A serine on the surface of bacterial acyl carrier protein is where the cell attaches the flexible arm that carries growing acyl chains. The nanobody in this design run was modelled right beside that serine, along a helix with a greasy face and acidic neighbors. Every structure here was computed, and every effect on binding came from a calculation on the interface rather than from an experiment.

The target sequence was: MTREEIYERVNDVFRDVFDDDSITVTDETTAEDIEGWDSLEHVSLMMAIGTEFGIKIPLNKVNSMQNVGEMVDFIAETC

The starting nanobody was: QVQLQESGGGLVQAGGSLRLSCAASGSILSDAIDGWYRQAPGKQRELVAAILSAGRLNYANSVKGRFTISRDNAANTVYLQMNSLKPEDTAVYYCNVVRRDSDGKVSEYWGQGTQVTVSS

The predicted pose of the binder on its target:
Amino acid sequence: MTREEIYERVNDVFRDVFDDDSITVTDETTAEDIEGWDSLEHVSLMMAIGTEFGIKIPLNKVNSMQNVGEMVDFIAETC
Amino acid sequence: QVQLQESGGGLVQAGGSLRLSCAASGSILSDAIDGWYRQAPGKQRELVAAILSAGRLNYANSVKGRFTISRDNAANTVYLQMNSLKPEDTAVYYCNVVRRDSDGKVSEYWGQGTQVTVSS
């Protein structure tokens, strides 16, 4: 799976979770860039990502991610 | 603190149904994420169904169309209706709640698990 393909699916998940079709994320995107992305919504988002890609993201990994780029790196390594 | 108690597990024949309940002590259902996980012997624990933030429902592909998660806020209880059960659904089922505590910290709570055994 290419990084471009991963981003396409990740963007779909973000847009669904935050109910905002205008969201497009990059490697540098953080919780500060998206309204409503607090610590509880972060868990919700990671569960939705896990389901989309058919993977389990461990809670310690969820807590350590600094940006979307790290999320995509994990997906690329695991899928 | 929040304590979770699962019930409704047991032995059932393939094609049968069970309804799991997860009763919570304390105030957990406002702005919470509710989930059911399962773990078969020798396997990692996997998400089965969840009620995510904003009430969005999330299901593992293996259970879509057969299982339904729901919540009764008045009873502080989360349910998993399991229909068309298969032997591969055999596992210990765990209730999970993630919520924001009064201090703003996000905390995760687990039940003790309830065994579901599906015979052929």

Numbering runs sequentially along each chain, with no antibody scheme. All mutations were in the binder, and each trial was compared with the best design so far, the template.

At the start, the binder's I33, in CDR1, lay across the target's L40, V43, S44 and M47, and its framework L47 also met M47. CDR2 followed the helix toward the target's T51 and reached over to D16 and V17. CDR3 covered the other end, around the target's D38, L40 and that serine, S39.

The first trial, L52→I/R56→F/Y59→W in CDR2, was predicted to destabilize the complex severely. In the template, L52 rested on the target's S44 and M47, R56 made a salt bridge with D16 and hydrogen bonds to the backbone of D16 and V17, and Y59 only grazed T51. Phenylalanine cannot make arginine's polar bonds, but the variant had no reliable pose, and no single mutation could be blamed.

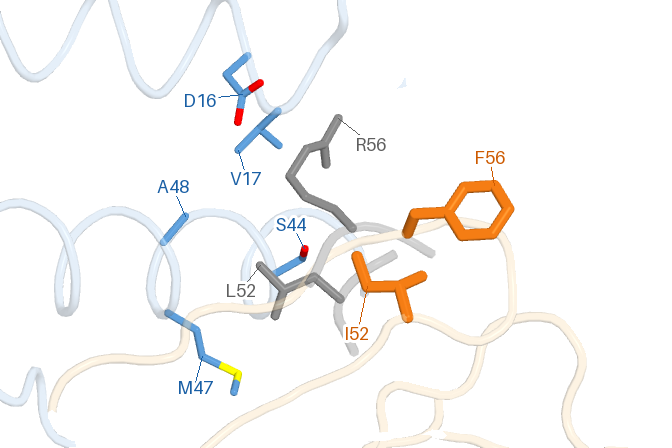
R56→F and L52→I, laid onto the earlier pose near the target's D16, V17, S44 and M47, with old side chains gray, new ones orange and target residues blue. Here and below, any dashes link polar atoms that lie close in one sampled model; a bond that most other predictions lack is treated as absent in the text.

With S53→P, computed binding went down. This CDR2 serine had hydrogen-bonded to the target's E41 and S44, using its backbone as well for S44. Proline has neither a hydroxyl nor a backbone NH, and it hardly reached either residue, which probably explained the loss.

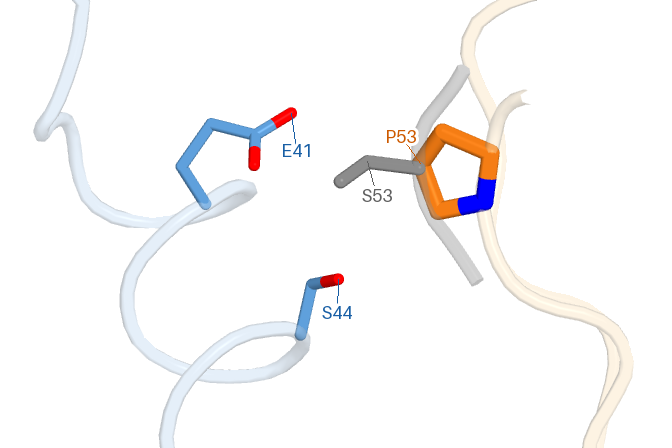
S53→P beside the target's E41 and S44.

A50→M/S53→Q/N58→T, also in CDR2, lowered computed binding. It enlarged an alanine that brushed the target's M47, lengthened the serine bonded to E41 and S44, and shortened an asparagine bonded to T51. The model could not place this variant with confidence, so the cause stayed open.

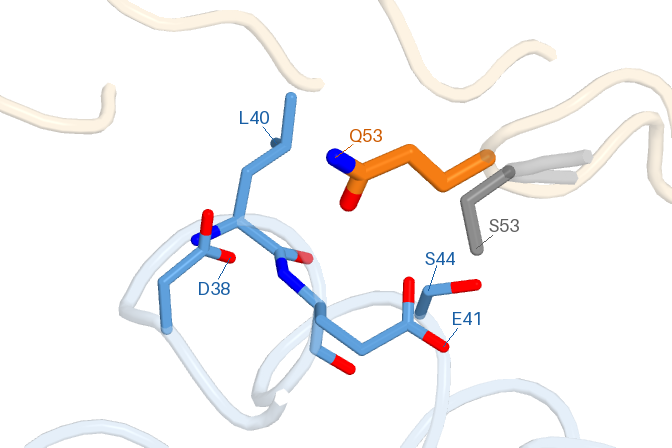
S53→Q among the target's D38, L40, E41 and S44.

Next came A50→P, and computed binding fell sharply, again without a trustworthy pose. The alanine's faint contact with the target's M47 could hardly explain so much. More likely, proline disturbed the strand leading into the CDR2 loop.

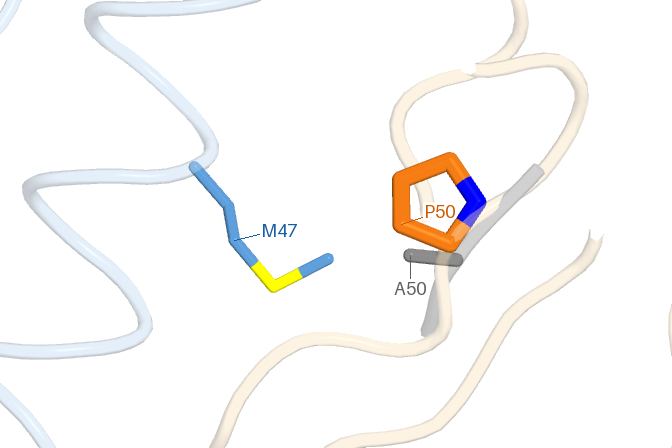
A50→P near the target's M47.

N58→Y was predicted to destabilize the complex. Tyrosine gave up the hydrogen bond to the target's T51 and spread against D16, A48 and T51, while the binder's L52 lost its hold on M47. The ring reached more residues, but apparently at the expense of its neighbor's fit.

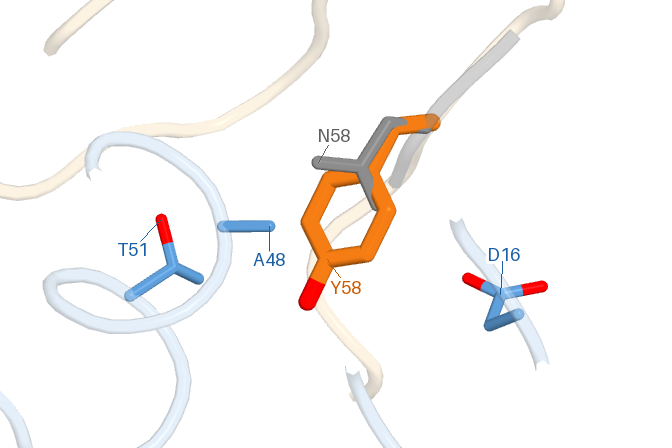
N58→Y with the target's D16, A48 and T51, the old binder laid onto the new pose.

Computed binding also dropped for L52→V/Y59→W/E108→Y. Valine shortened the side chain lying on the target's S44 and M47, while Y59 and CDR3's E108 had only skimmed the target. No dependable pose emerged to separate their effects.

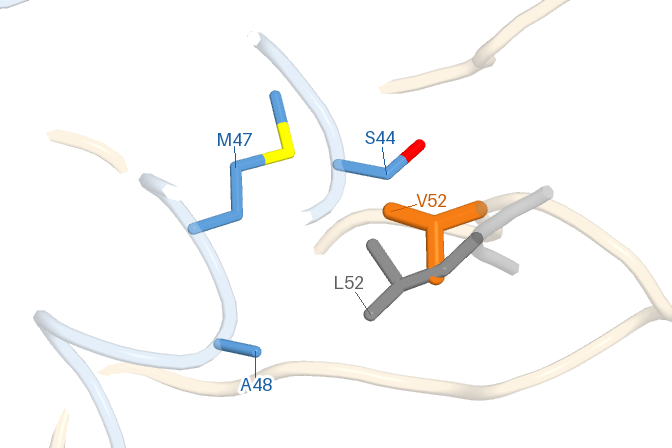
L52→V by the target's S44, M47 and A48.

L52→Y on its own was predicted to destabilize the complex greatly, and its pose was uncertain too. Leucine had fitted against the target's S44 and M47. Taken with the isoleucine and valine variants, though those carried other mutations, this suggested a space particular about side-chain shape.

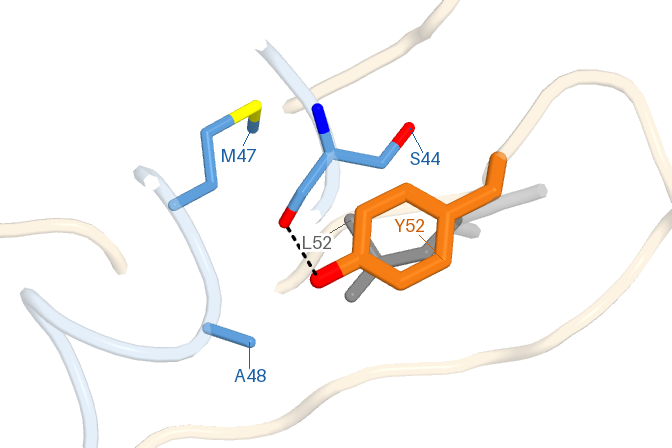
L52→Y by the target's S44, M47 and A48.

With N58→L, computed binding went up. Leucine traded the hydrogen bond to the target's T51 for contact with M47 and A48, nonpolar partners that plausibly suited it well. Elsewhere, the backbone of the binder's framework R45 gained a hydrogen bond to the target's K56, and the binder's R56 let go of V17. This design became the template.

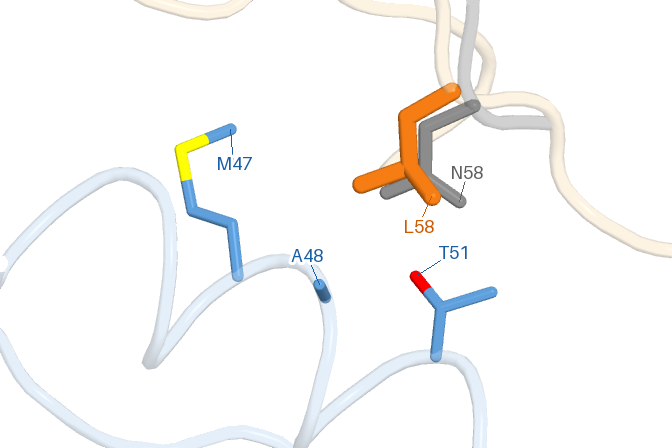
N58→L with the target's M47, A48 and T51.

L58→F/G104→T/V106→I sent computed binding steeply down. Phenylalanine left the target's M47 for A48 and T51. In CDR3, T104 found no lasting partner, and I106 merely brushed S39 and L40, where valine had been well seated. New contacts elsewhere, including the binder's Y37 on M47, evidently did not compensate.

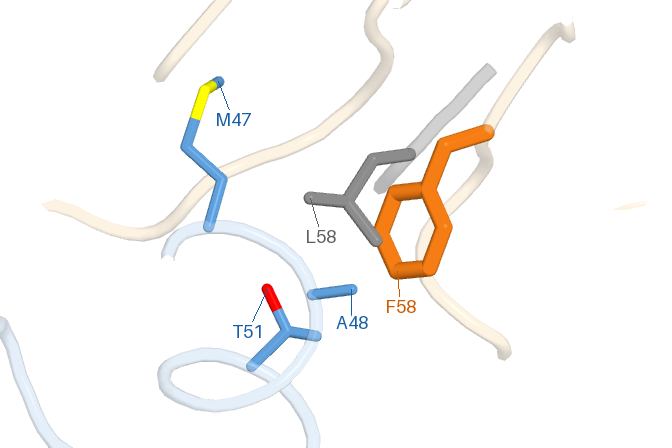
L58→F, one of this trial's mutations, with the target's M47, A48 and T51.

Tried alone, L58→F was predicted to destabilize the complex heavily. The ring again lay on the target's A48 and T51 instead of M47, and the bond from the binder's R45 to the target's K56 disappeared. This mutation was therefore enough for a large loss without the CDR3 changes.

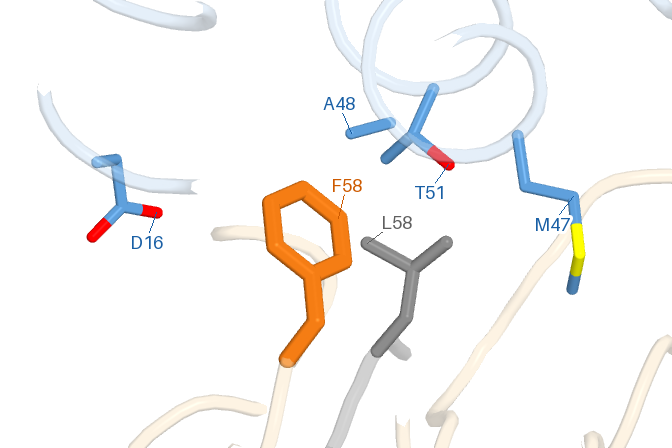
L58→F near the target's D16, M47, A48 and T51.

I33→L reduced computed binding. Leucine touched the same target residues, L40, V43, S44 and M47, but the binder's S53 lost its contact with L40 and its backbone bond to S44. Contacts around the target's K56 also rearranged, with a new salt bridge from the binder's E108. Moving one methyl branch seemed enough to alter how the binder sat.

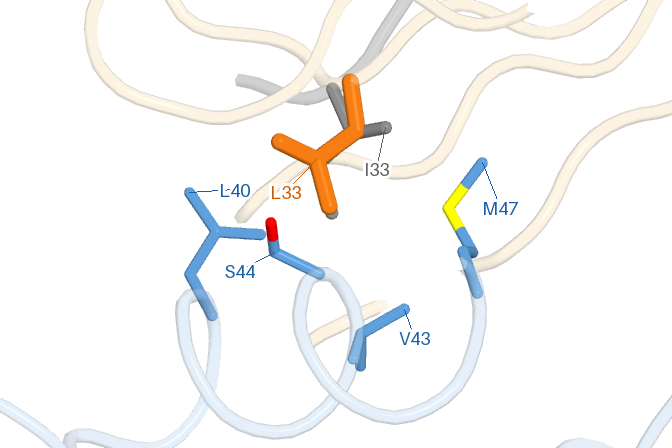
I33→L over the target's L40, V43, S44 and M47.

For L58→M/R100→H, the prediction was a less stable complex. Methionine kept the target's M47 and A48 and added T51. In CDR3, histidine lay against L40 without arginine's salt bridge to D38. The lost charge pair was a plausible cause, though neither mutation was tested alone.

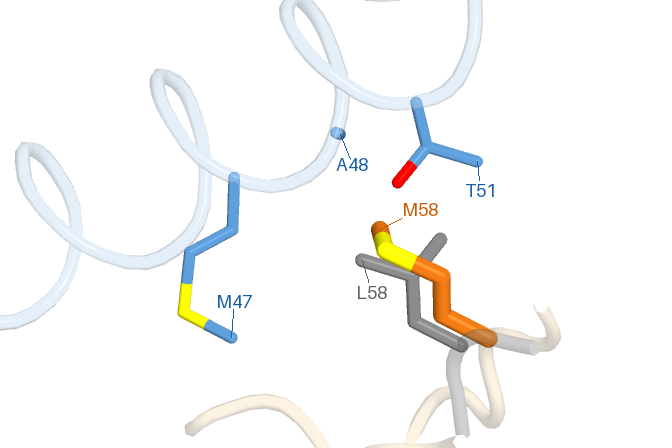
L58→M with the target's M47, A48 and T51.

Computed binding fell a long way with R99→P/R100→Y. Proline lost R99's light touch on the target's L40, and tyrosine rested on L40 with no bridge to D38. The binder's R56 also lost its salt bridge to D16. Those missing charge pairs, or a CDR3 reshaped by proline, could have been responsible.

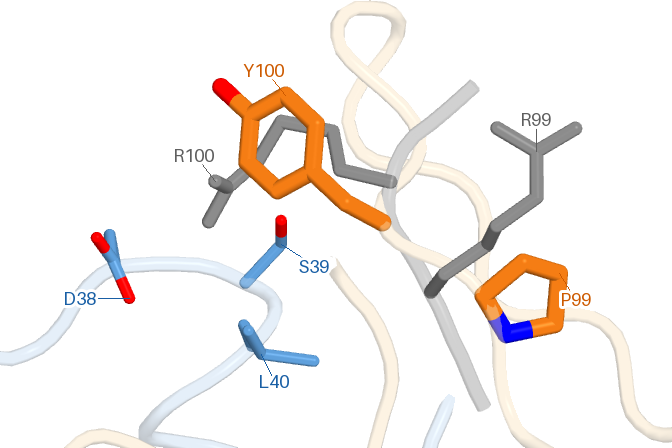
R99→P and R100→Y near the target's D38, S39 and L40.

R56→L/V98→I/V106→L was predicted to stabilize the complex. L56 replaced arginine's polar bonds to the target's D16 with packing against D16 and V17. In CDR3, L106 kept S39 and L40, while I98 only grazed L40 and V43. The contacts offered no clear source for the gain, but the salt bridge to D16 had proved dispensable in this combination. All three mutations entered the template.

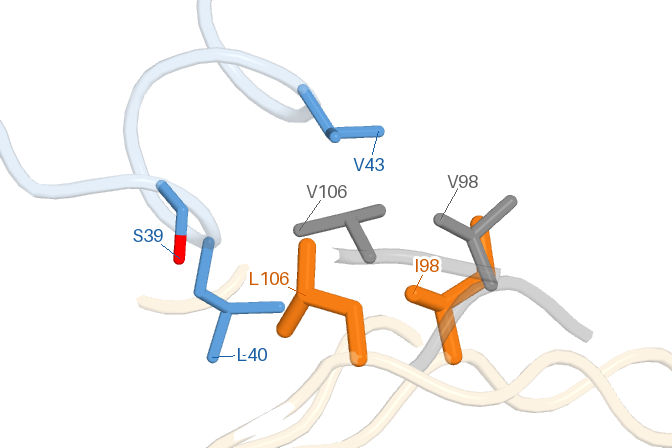
V98→I and V106→L against the target's S39, L40 and V43.

With A54→I/L56→I in CDR2, computed binding went down drastically. I54 settled on the target's V17, which alanine had scarcely reached, and I56 kept D16 and V17. Those contacts did not explain the loss. Isoleucine branches close to the backbone, so it may have strained the loop.

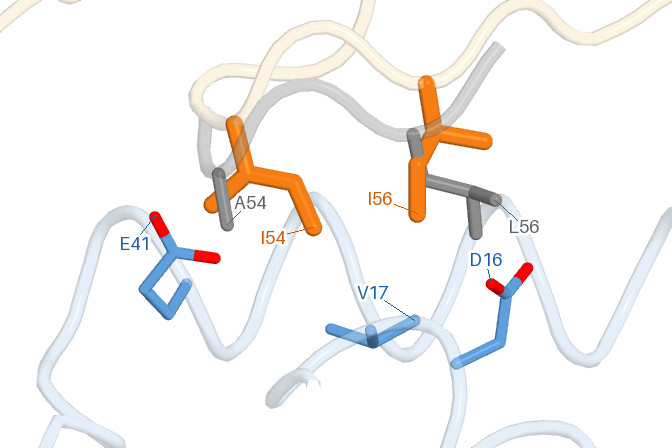
A54→I and L56→I near the target's D16, V17 and E41.

A much less stable complex was predicted for L52→Y/R100→P/L106→Y, which had no convincing pose. It repeated a mutation that had been costly alone, removed R100's bonds to the target's D38 and S39, and put a ring where leucine had met S39 and L40. Their separate shares were unknown.

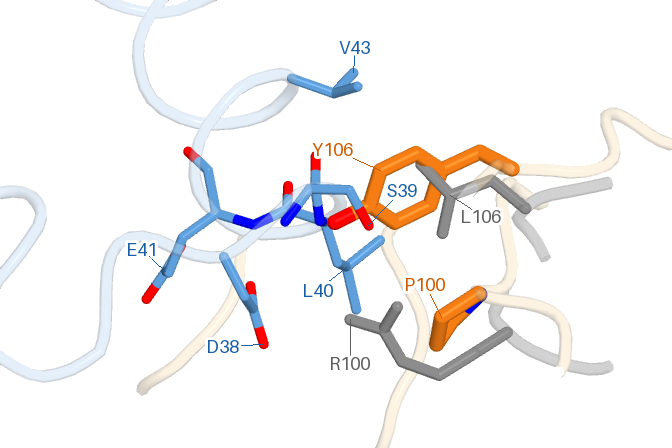
R100→P and L106→Y, laid onto the earlier pose near the target's D38, S39, L40, E41 and V43.

A54→R raised computed binding. Where alanine had been almost out of reach of the target's V17 and E41, arginine lay against F18 and E41 and formed a salt bridge with E41. Its long chain and positive tip seemed well matched to an aromatic residue beside an acid. R54 was carried forward in the template.

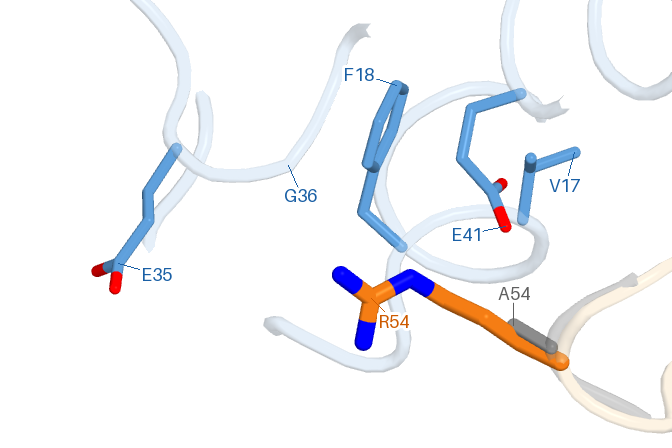
A54→R among the target's V17, F18, E35, G36 and E41.

S53→P/L56→F was predicted to stabilize the complex. Proline again gave up serine's hydrogen bonds, but this time it sat against the target's L40 and E41. F56 lay on D16 and released V17. The binder's I98 and R100 both gained contact with L40, while its L52 lost M47. Proline's earlier cost thus did not settle its value in new surroundings, although F56 might have supplied the gain. The pair joined the template.

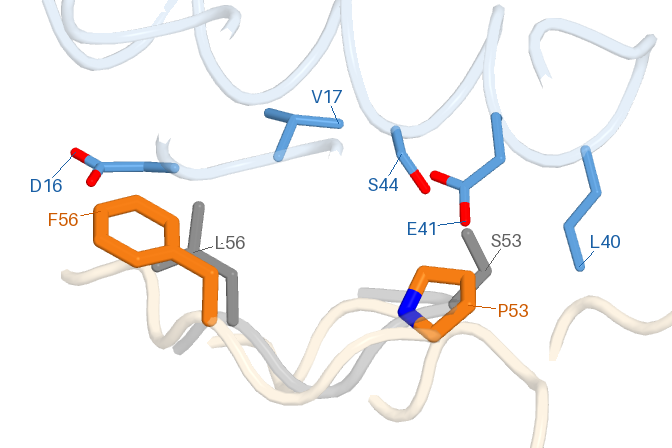
S53→P and L56→F with the target's D16, V17, L40, E41 and S44.

On this template, L58→F pushed computed binding far down. The ring kept the target's M47 this time, but exchanged A48 for T51. Leucine had engaged M47 and A48 together, which neither phenylalanine nor tyrosine managed in any trial, suggesting that a ring fitted this spot poorly.

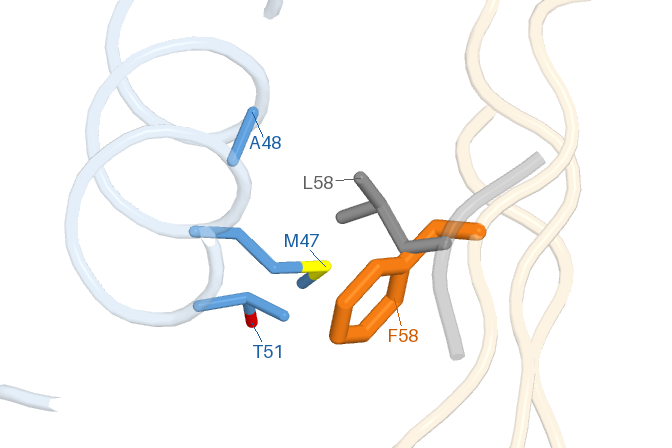
L58→F with the target's M47, A48 and T51.

The best design overall carried S53→P/A54→R/R56→F/N58→L/V98→I/V106→L. Its computed binding was far above that of the start, and its interface was modelled with confidence.

Its sequence was: QVQLQESGGGLVQAGGSLRLSCAASGSILSDAIDGWYRQAPGKQRELVAAILPRGFLLYANSVKGRFTISRDNAANTVYLQMNSLKPEDTAVYYCNVIRRDSDGKLSEYWGQGTQVTVSS

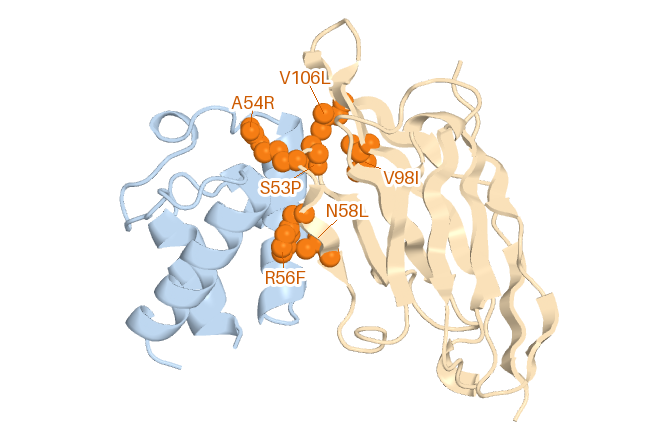
The final complex, with the target pale blue, the binder pale orange and the side chains that differ from the start as orange spheres.

For this target, the predictions favored a closely fitted, mostly aliphatic cover for the helix. The binder's I33 spanned the target's L40, V43, S44 and M47, with L52 on S44, framework L47 on M47, and L58 on M47 and A48. Its P53, I98 and L106 gathered around the target's L40, though each had been accepted only alongside other mutations.

At the acidic rim, the predictions favored arginine at binder position 54, facing the target's E41, and keeping it at 100, facing D38. Position 56 could meet D16 with leucine or phenylalanine instead of a charge. They argued against aromatic rings at 52 and 58, proline at 50, and leucine at 33, and, less directly, against paired isoleucines at 54 and 56.